# Reshaping a nanobody against RraB

The target was the ribonuclease E inhibitor RraB from Kribbella.

Target sequence: MTVEDVVAAQLEMTDGTWGALRGEGVVEGSLLRLDFTFLGGEEGAAEELKRALSGEVAVVQVSAHQTGVFRKRRVWLVTGTTEPRPVSLPALREWVERLVRLGDQYGMEFDGWGAEVPST

Starting nanobody, numbered sequentially along the chain: QVQLVESGGGLVQAGGSLRLSCAASGSPVPISELGWYRQAPGKQREVVATSISEDNTNYADSVKGRFTISRDNDKNTVDLQMNNLKPEDTADYYCRARVKIREYNSLYYWGQGTQVTVSS

Predicted complex (target, then binder):
């Protein structure tokens, strides 16, 4: 799967998630904290991606998981949360595309994003 | 709208026990994760325990062996049994729900919190 294929898929999902946010009362310009996840096989790549993100997010962490029953494999995660930021569909699409491409640059797969729904 | 209501907080002496309860309502789809987080004065909010399913739970190291999370999908509730409480467990405790939107995205909902104070 090319990076362009990943961008297209993530943007389509982002369009749908924007619809869900609108259903929860979010409007253009609402301030939301956004979270993200990247996956990869190499600790060094994860640490480099964390450093690249550290200046632009509120929190970013590297962690490891072991997977598989018979032969365990180590998966490295980069997870984080933004400061509250104004959202709109164009802004979310731009943000998601940038994260997908940044992950690809560091050999890390963007695994999606989420948002805290504001209290009423 | 998804709503979370916590209860069970209060004042207890060190070595004592409390049971927190969180009731979730308003989700049109099954909630993928329910969990308890806490925030002590001057500290960042931290994970205490989470439940993806009745058989898939996770605990912070600082509470492992003392706290037990349990989930009732019929009642859409998650409880936290806290035993052998210590002064350092003093915090506001928050319930969080994760609702998956499509495969890669999530929305997160927080409760208003319940205060736990453990006196020495």
């Amino acid at each position: 799967m090319t990076v362009e294929d990943v961008v297209a898929a993530q943007l389509e999902m982002t369009d749908g998630t924007w619809g869900a946010l609108r259903g929860e009362g979010v409007v253009e310009g609402s301030l939301l904290r956004l979270d993200f996840t990247f996956l990869g096989g190499e600790e060094g790549a994860a640490e480099e991606l964390k450093r690249a993100l550290s200046g632009e997010v509120a929190v970013v962490q590297v962690s490891a998981h072991q997977t598989g029953v018979f032969r365990k494999r180590r998966v490295w995660l980069v997870t984080g949360t933004t400061e509250p930021r104004p959202v709109s569909l164009p802004a979310l699409r731009e943000w998601v595309e940038r994260l997908v491409r940044l992950g690809d640059q560091y050999g890390m797969e963007f695994d999606g994003w989420g948002a805290e729904v504001p209290s009423t | 709208q998804v709503q979370l209501v916590e209860s069970g907080g209060g004042l207890v002496q060190a070595g004592g026990s409390l049971r927190l309860s969180c009731a979730a309502s308003g989700s049109p789809v099954p909630i993928s994760e329910l969990g308890w987080y806490r925030q002590a004065p001057g500290k960042q909010r931290e994970v205490v325990a989470t439940s993806i399913s009745e058989d898939n739970t996770n605990y912070a190291d600082s509470v492992k062996g003392r706290f037990t999370i349990s989930r009732d999908n019929d009642k859409n509730t998650v409880d936290l049994q806290m035993n052998n409480l210590k002064p350092e467990d003093t915090a506001d405790y928050y319930c969080r729900a994760r609702v998956k939107i499509r495969e890669y995205n999530s929305l997160y909902y927080w409760g208003q919190g319940t205060q736990v104070t453990v006196s020495s």

All structures and outcomes here were computed, not measured, so real binding may differ.

## Trial 1: S106Y + Y109M

Both replacements lay in the binder's CDR3 loop. Ser106 made backbone hydrogen bonds to the target's Trp113 and Ala115, while Tyr109 hydrogen-bonded to target Glu24 and rested against Val117.

Computed binding went down sharply, and the nanobody could no longer be placed reliably. Either the added bulk at 106 or the lost ring at 109 may have been responsible. The starting sequence remained the working design.

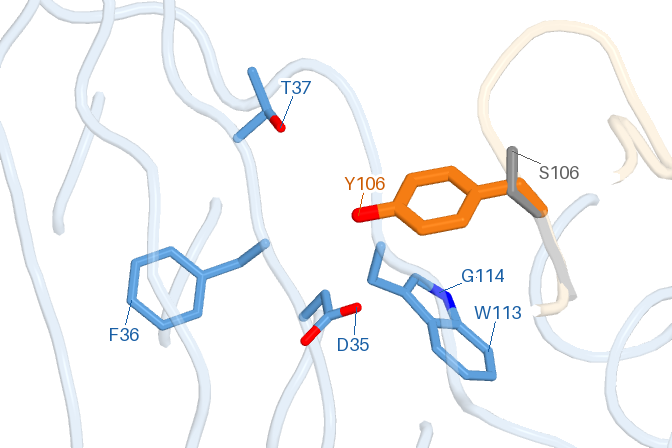
S106Y near target Asp35, Trp113 and Gly114, with the old side chain gray, the new one orange and target residues blue. Dashes in these pictures mark polar contacts in a single prediction; the description keeps to bonds found in a majority of the models.

## Trial 2: R102T + Y104E + Y108W + Y109R

In CDR3, Arg102 touched target Met13, Tyr104 touched Met13 and Asp111, and Tyr109 met Glu24 and Val117. The binder's Tyr108 lay across target Asp35, Gly114 and Glu116.

The variant was a far poorer predicted binder, with no dependable model of the complex. A glutamate near target Asp111 could have caused repulsion, but four simultaneous replacements left the cause open.

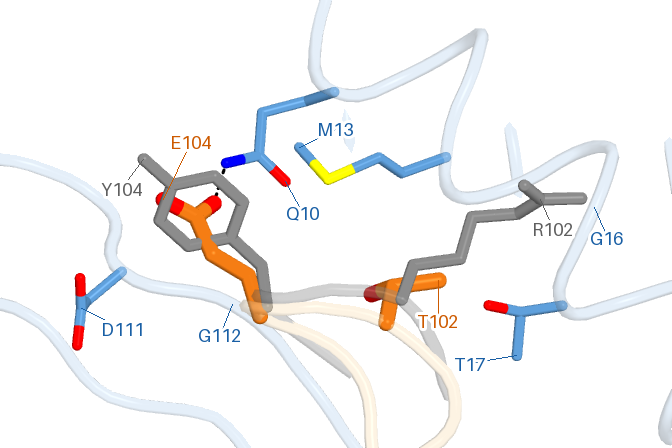
Y104E and R102T with target Met13, Thr17 and Asp111.

## Trial 3: Y104W + Y108R

Besides their side-chain contacts, both binder tyrosines made backbone hydrogen bonds to a target strand: Tyr104 to Trp113, and Tyr108 to Ala115 and Val117.

The pair was predicted to weaken binding greatly, and no clear binding arrangement emerged. Arginine might seem suited to the target's acidic Asp35 and Glu116, but it may have packed less well than a ring. Tryptophan could also have been too large at 104.

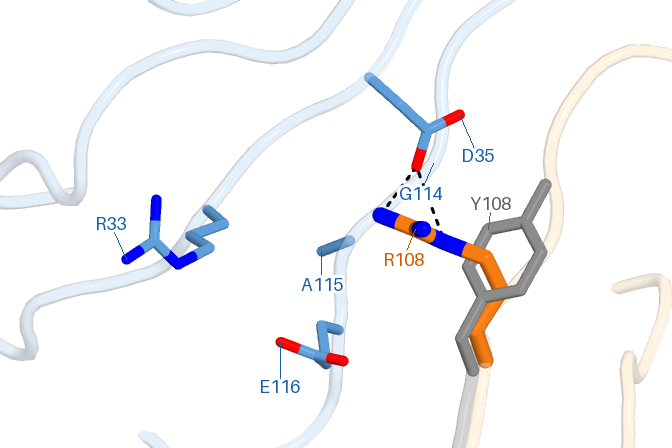
Y108R with target Arg33, Asp35 and Glu116.

## Trial 4: L107I

The binder's Leu107 sat against Leu21, on a target helix, and Val117, just past the target strand.

Isoleucine was expected to reduce affinity. It kept both contacts and added target Ala20, while the binder's Tyr104 lost its backbone bond to target Trp113. The two side chains are equal in size, so shape was the likely issue: isoleucine branches closer to the backbone and may have fitted this hydrophobic patch less comfortably.

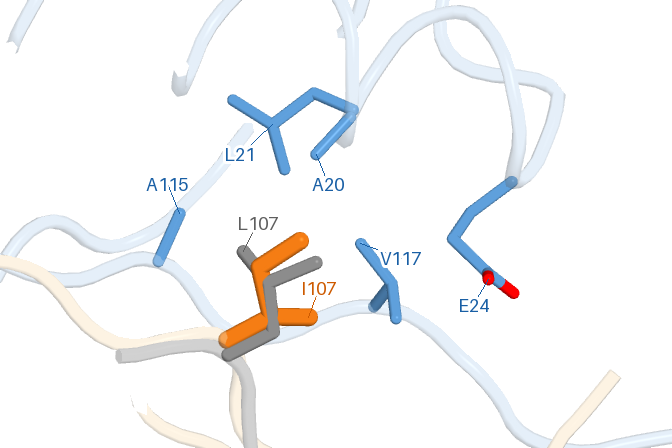
L107I among target Ala20, Leu21 and Val117.

## Trial 5: Y104F

This replacement removed the hydroxyl from the binder's Tyr104, which leaned on target Met13 and Asp111.

It was predicted to be harmless but brought no gain, so it was not kept. Phenylalanine preserved both contacts and the backbone bond to target Trp113, suggesting that the hydroxyl contributed little.

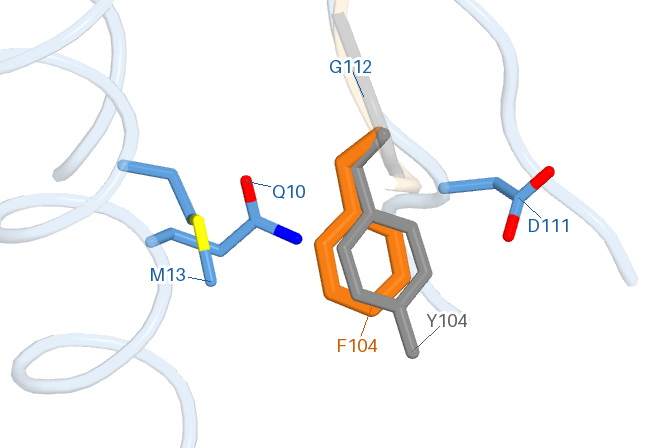
Y104F beside target Met13 and Asp111.

## Trial 6: S32Y + K100S

Neither Ser32 in CDR1 nor Lys100 in CDR3 had any consistent contact with the target.

Computed binding went up, and both replacements entered the working design. The new residues made no lasting contact either. Elsewhere, the binder's Gln1 gained a hydrogen bond to target Glu24, and its Tyr108 bonded to target Asp35 and touched Ala115. Its Tyr104 and Asn105 each lost a bond to target Trp113. The benefit was probably indirect, perhaps through the way CDR3 was held, and could not be assigned to either replacement.

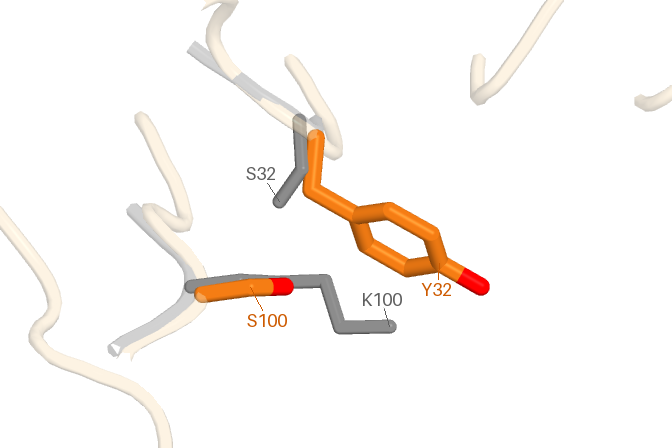
S32Y and K100S on the binder, with no target residue near enough to draw.

## Trial 7: R102G + S106K + L107Y + Y108G

The binder's Arg102 touched target Met13. Its Ser106 and Tyr108 paired with the target strand, and Leu107 between them reached target Leu21 and Val117.

The set was predicted to be very harmful, leaving the nanobody's position uncertain. Two glycines may have loosened the loop, and removing the side chain at 108 would have sacrificed a broad packing surface.

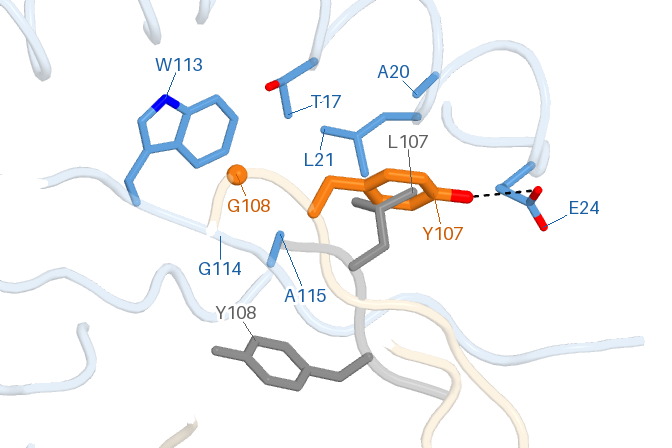
L107Y and Y108G with target Ala20, Leu21, Gly114 and Ala115.

## Trial 8: R102Y + Y104L + S106H + Y108F

In the working design, Arg102 and Tyr104 both touched target Met13, Ser106 engaged only through its backbone, and Tyr108 hydrogen-bonded to target Asp35 while covering the adjacent strand.

Computed binding stayed about level, and the set was not carried forward. Tyr102 spread over target Met13, Gly16 and Thr17, and Leu104 touched target Met13 and Asp111. His106 bonded to target Asp35 and packed along the strand, whereas Phe108's packing shrank to target Glu116. The backbone pairing at 106 and 108 survived, and the side-chain gains and losses may have cancelled.

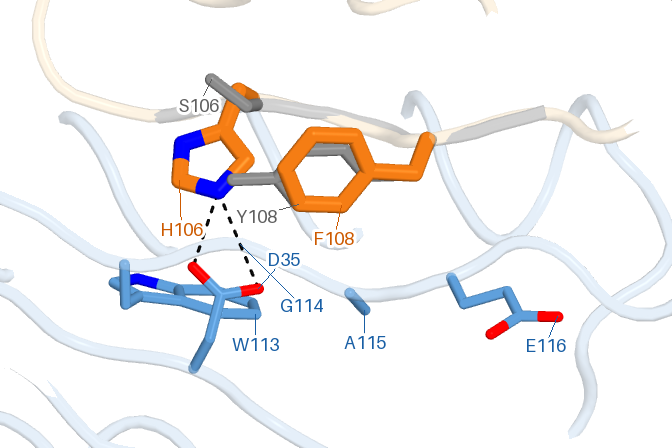
Y108F and S106H with target Asp35, Trp113 and Glu116.

## Trial 9: Y104M + Y109V

Two binder rings gave way to aliphatic side chains. Tyr104 had rested on target Met13, and Tyr109 on target Glu24 and Val117.

Predicted affinity fell steeply. The nanobody adopted a different orientation, in which neither new residue consistently met the target. Since leucine had been accommodated at 104 in trial 8, the lost ring at 109 was the likelier cause.

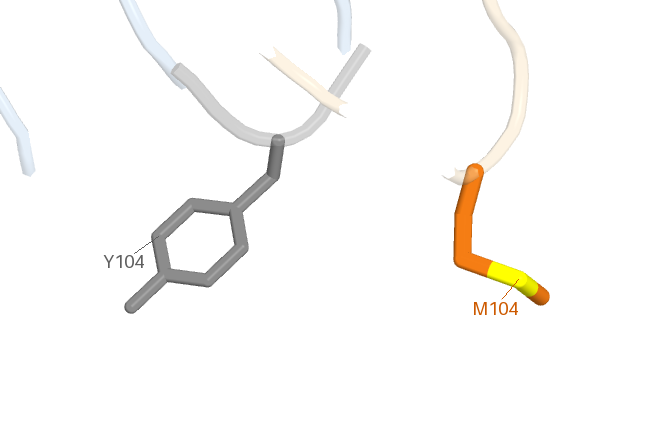
Y104M in an overlay of the earlier binder and the variant.

## Trial 10: I101V + S106F + Y108R + Y109S

The binder's Ile101 lay against Thr17 and Ala20 of the target helix. Its Ser106 and Tyr108 ran alongside the target strand, and its Tyr109 bonded to target Glu24.

This was a much poorer predicted binder, with no trustworthy placement. Losing the neighbouring rings at 108 and 109 plausibly removed too much packing, although phenylalanine at 106 may also have interfered.

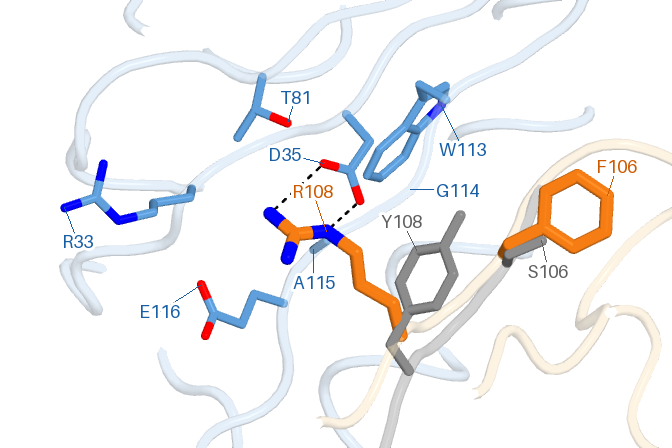
Y108R and S106F near target Asp35, Trp113 and Glu116.

## Trial 11: I101S + Y104L + N105Y + Y109H

The binder's Asn105 bridged two parts of the target, hydrogen-bonding to Thr17 on the helix and to the backbone of Trp113 on the strand. Its Ile101, Tyr104 and Tyr109 all touched the helix.

The combination was expected to reduce affinity severely, and the model was too uncertain to read contacts from. Breaking the asparagine bridge was one candidate cause, and putting more polar residues at 101 and 109 was another.

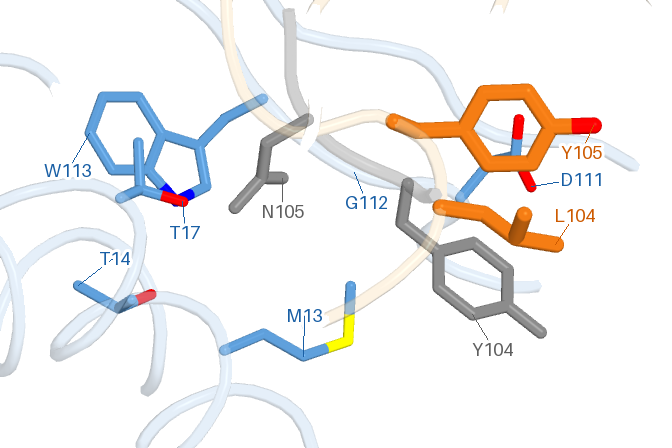
N105Y and Y104L with target Met13, Thr17 and Trp113.

## Trial 12: R102Q

Arg102 in CDR3 touched only the target's Met13.

Glutamine was predicted to strengthen binding and joined the working design. It reached target Gly16 and Thr17 as well as Met13, although the binder's Gln1 lost its bond to target Glu24 and its Asn105 stopped packing against Thr17. A shorter, uncharged side chain may have settled more easily against this stretch of helix, where arginine had formed no salt bridge.

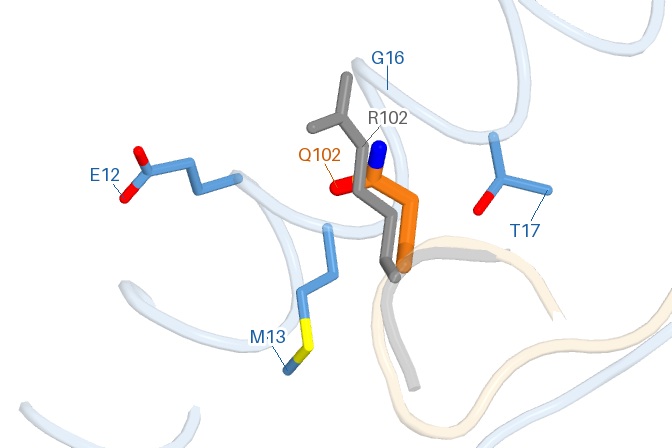
R102Q beside target Met13, Gly16 and Thr17.

## Trial 13: L107F + Y108M

The binder's Leu107 nestled against target Leu21 and Val117, while its Tyr108 covered the strand and bonded to target Asp35.

Computed binding went down. Phe107 reached further, to target Thr17, Ala20 and Glu24, and the binder's Arg98 gained a salt bridge to target Asp35. Met108 kept the backbone pairing but lacked the bond to Asp35, and the binder's Ile101 came away from target Ala20. The larger ring may have crowded Ile101, or methionine may have been a weak substitute for tyrosine's flat surface.

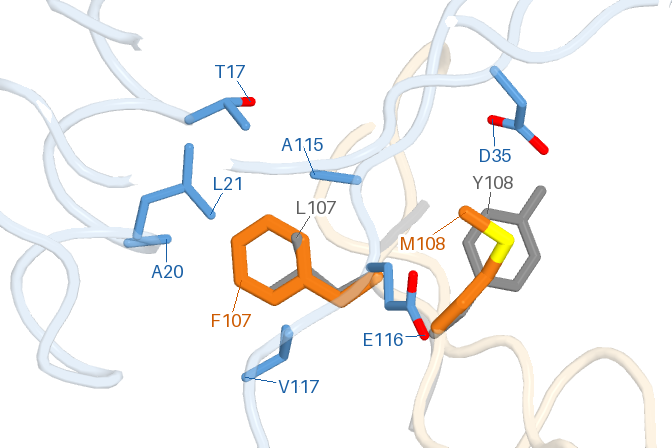
Y108M and L107F with target Ala20, Leu21, Asp35 and Val117.

## Trial 14: S100R + Q102G + Y104S + Y109F

On the binder, Ser100 had no regular target partner, Gln102 lay along the target helix and Tyr104 touched its Met13. Tyr109 bonded to target Glu24 and also touched Val117.

Together these were expected to enhance affinity, and all four entered the working design. Arg100 made no stable contact, Gly102 and Ser104 only grazed the target, and Phe109 kept the packing without the hydrogen bond. The binder's Val2 backbone now bonded to target Glu24, Ile101 met target Thr17 and Leu107 met target Ala20, while Tyr108 lost its bond to target Asp35. Smaller residues at 102 and 104 may have let the hydrophobic side chains seat better, though no replacement was tested alone.

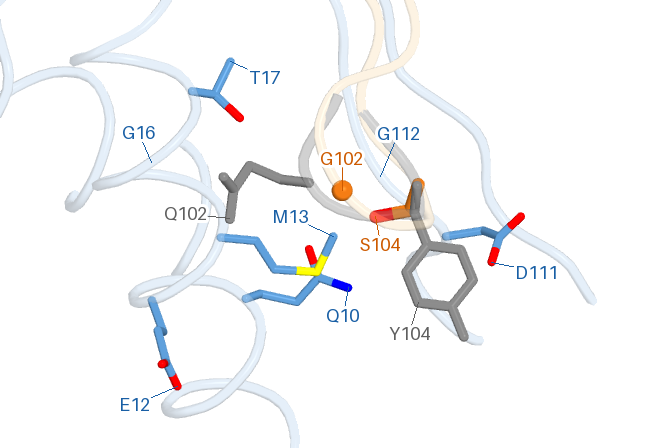
Y104S and Q102G near target Met13, Thr17 and Asp111.

## Trial 15: N105Y

The binder's Asn105 still linked target Thr17 to the backbone of Trp113.

Tyrosine alone was predicted to be very harmful, and no convincing complex formed in the model. A large ring probably could not reproduce the compact amide's hydrogen bonds between helix and strand. This replacement might also have been enough to account for trial 11.

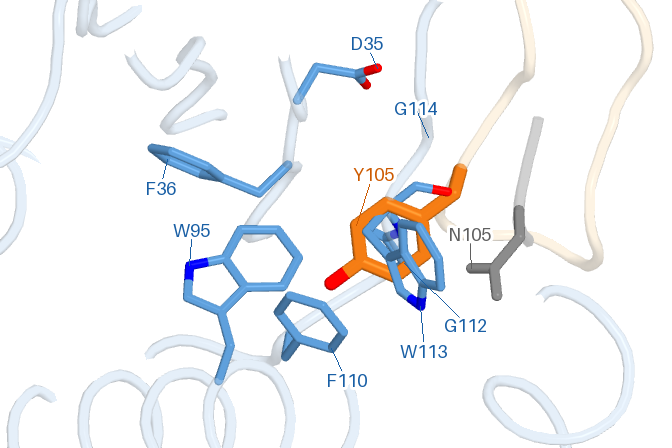
N105Y overlaid on the working design's complex, with target Phe36, Trp95, Phe110 and Trp113.

## Trial 16: S104T + N105R

The binder's Ser104 only brushed the target around Met13 and Asp111, next to the bridge made by Asn105.

Computed binding dropped a long way, despite several new contacts. Thr104 touched target Asp111 and made a backbone bond to Trp113. Arg105 bonded to target Thr17 and lay against Met13, Thr17 and Trp113, but lacked asparagine's bond to the Trp113 backbone. The contacts gained by binder Val2 and Leu107 in trial 14 vanished, while Tyr108 regained its bond to target Asp35. Arginine may have been too long for the site, shifting the loop.

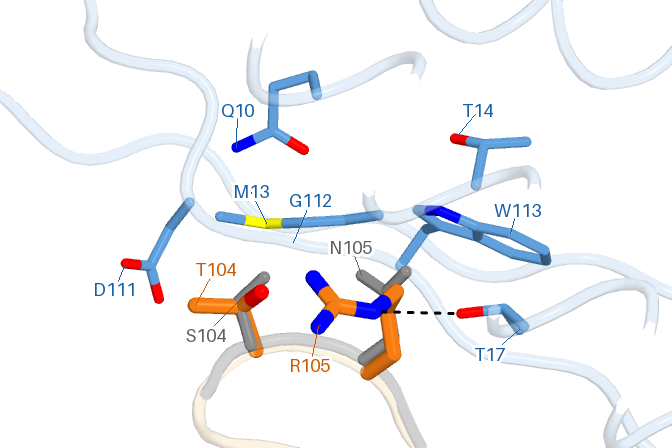
N105R and S104T with target Met13, Thr17, Asp111 and Trp113.

## Trial 17: L107V

By now the binder's Leu107 touched target Ala20, Leu21 and Val117.

Valine made the nanobody a poorer predicted binder. It reached only Leu21, although the binder's Asn105 regained packing against target Thr17. Valine was probably too short to span the patch, and it shares the early branching of the isoleucine in trial 4.

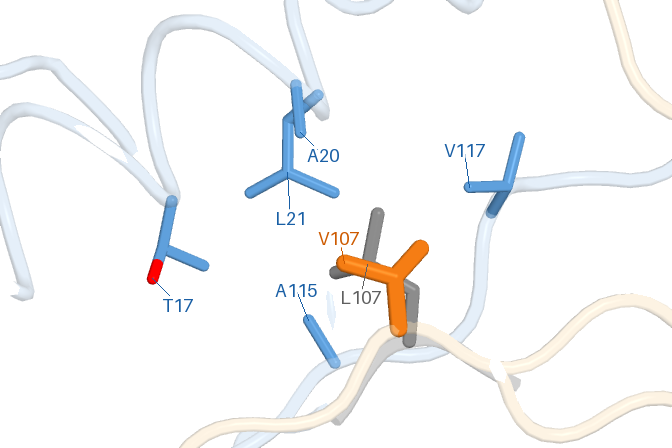
L107V among target Ala20, Leu21 and Val117.

## Trial 18: S104N

Ser104 in CDR3 made only glancing contact with target Gln10, Met13 and the strand from Asp111 to Trp113.

Expected affinity was essentially unchanged, so serine stayed. Asparagine sat more firmly against target Met13, Asp111 and Gly112, which suggested that extra packing here was worth little.

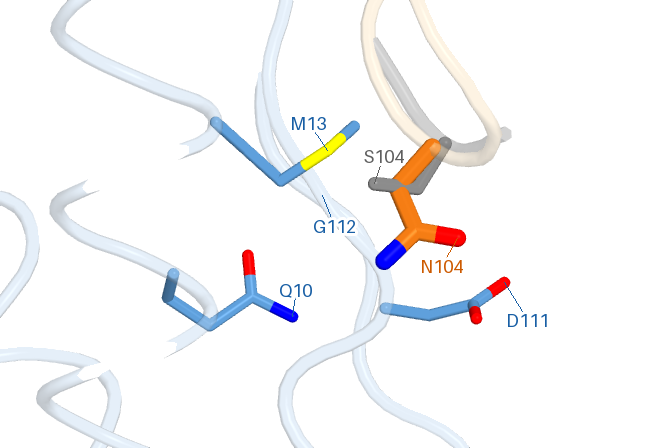
S104N beside target Met13, Asp111 and Gly112.

## Trial 19: I101R

The binder's Ile101 rested on Thr17 and Ala20 of the target helix.

Arginine was predicted to be neither helpful nor harmful and was not adopted. It retained only the Ala20 contact. Its hydrocarbon stem may have stood in for isoleucine, with the charged tip left in solvent.

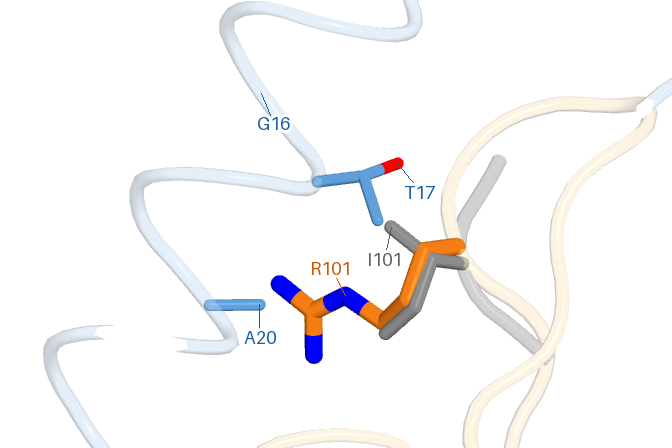
I101R near target Gly16, Thr17 and Ala20.

## The final design

The best design came from trial 14 and was a far better predicted binder than the start, with a confidently modelled interface. Its net changes were S32Y + K100R + R102G + Y104S + Y109F.

Final sequence: QVQLVESGGGLVQAGGSLRLSCAASGSPVPIYELGWYRQAPGKQREVVATSISEDNTNYADSVKGRFTISRDNDKNTVDLQMNNLKPEDTADYYCRARVRIGESNSLYFWGQGTQVTVSS

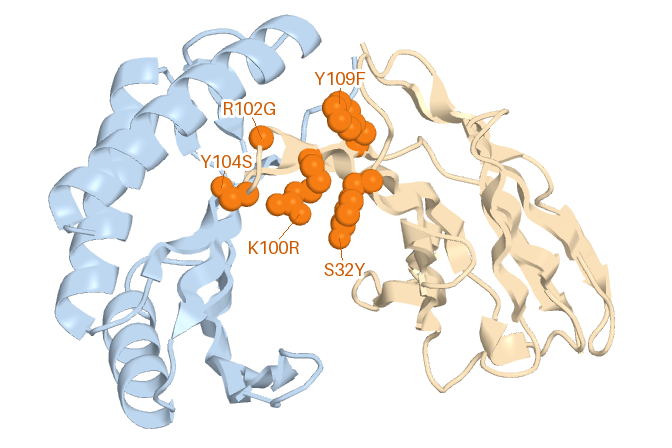
The final complex, with the target pale blue, the binder pale orange and side chains that differ from the start as orange spheres.

## What RraB wants from a binder

The predictions favored a CDR3 that paired with the target's strand while reaching side chains toward its helix. Binder positions 105 to 109 carried the interface, with the backbones of 106 and 108 bonded to target Trp113, Ala115 and Val117. The binder's Ile101 added packing on the helix, and its Gln1 and Val2 bonded to target Glu24.

The clearest preferences were for asparagine at 105, bridging target Thr17 and Trp113, and leucine at 107, spanning target Ala20, Leu21 and Val117. Evidence from combined replacements also favored tyrosine or phenylalanine at 108 and 109, with neither hydroxyl apparently essential. Serine sufficed at 106, and histidine was accommodated in one combination.

Positions 101, 102 and 104 were more forgiving. Glutamine outperformed arginine at 102, and the best design had small residues at both 102 and 104. The predictions argued against tyrosine or arginine at 105, against isoleucine or valine at 107 and, less directly, against large aromatics at 106 or giving up the rings at 108 and 109. Additional contacts alone did not reliably raise computed binding.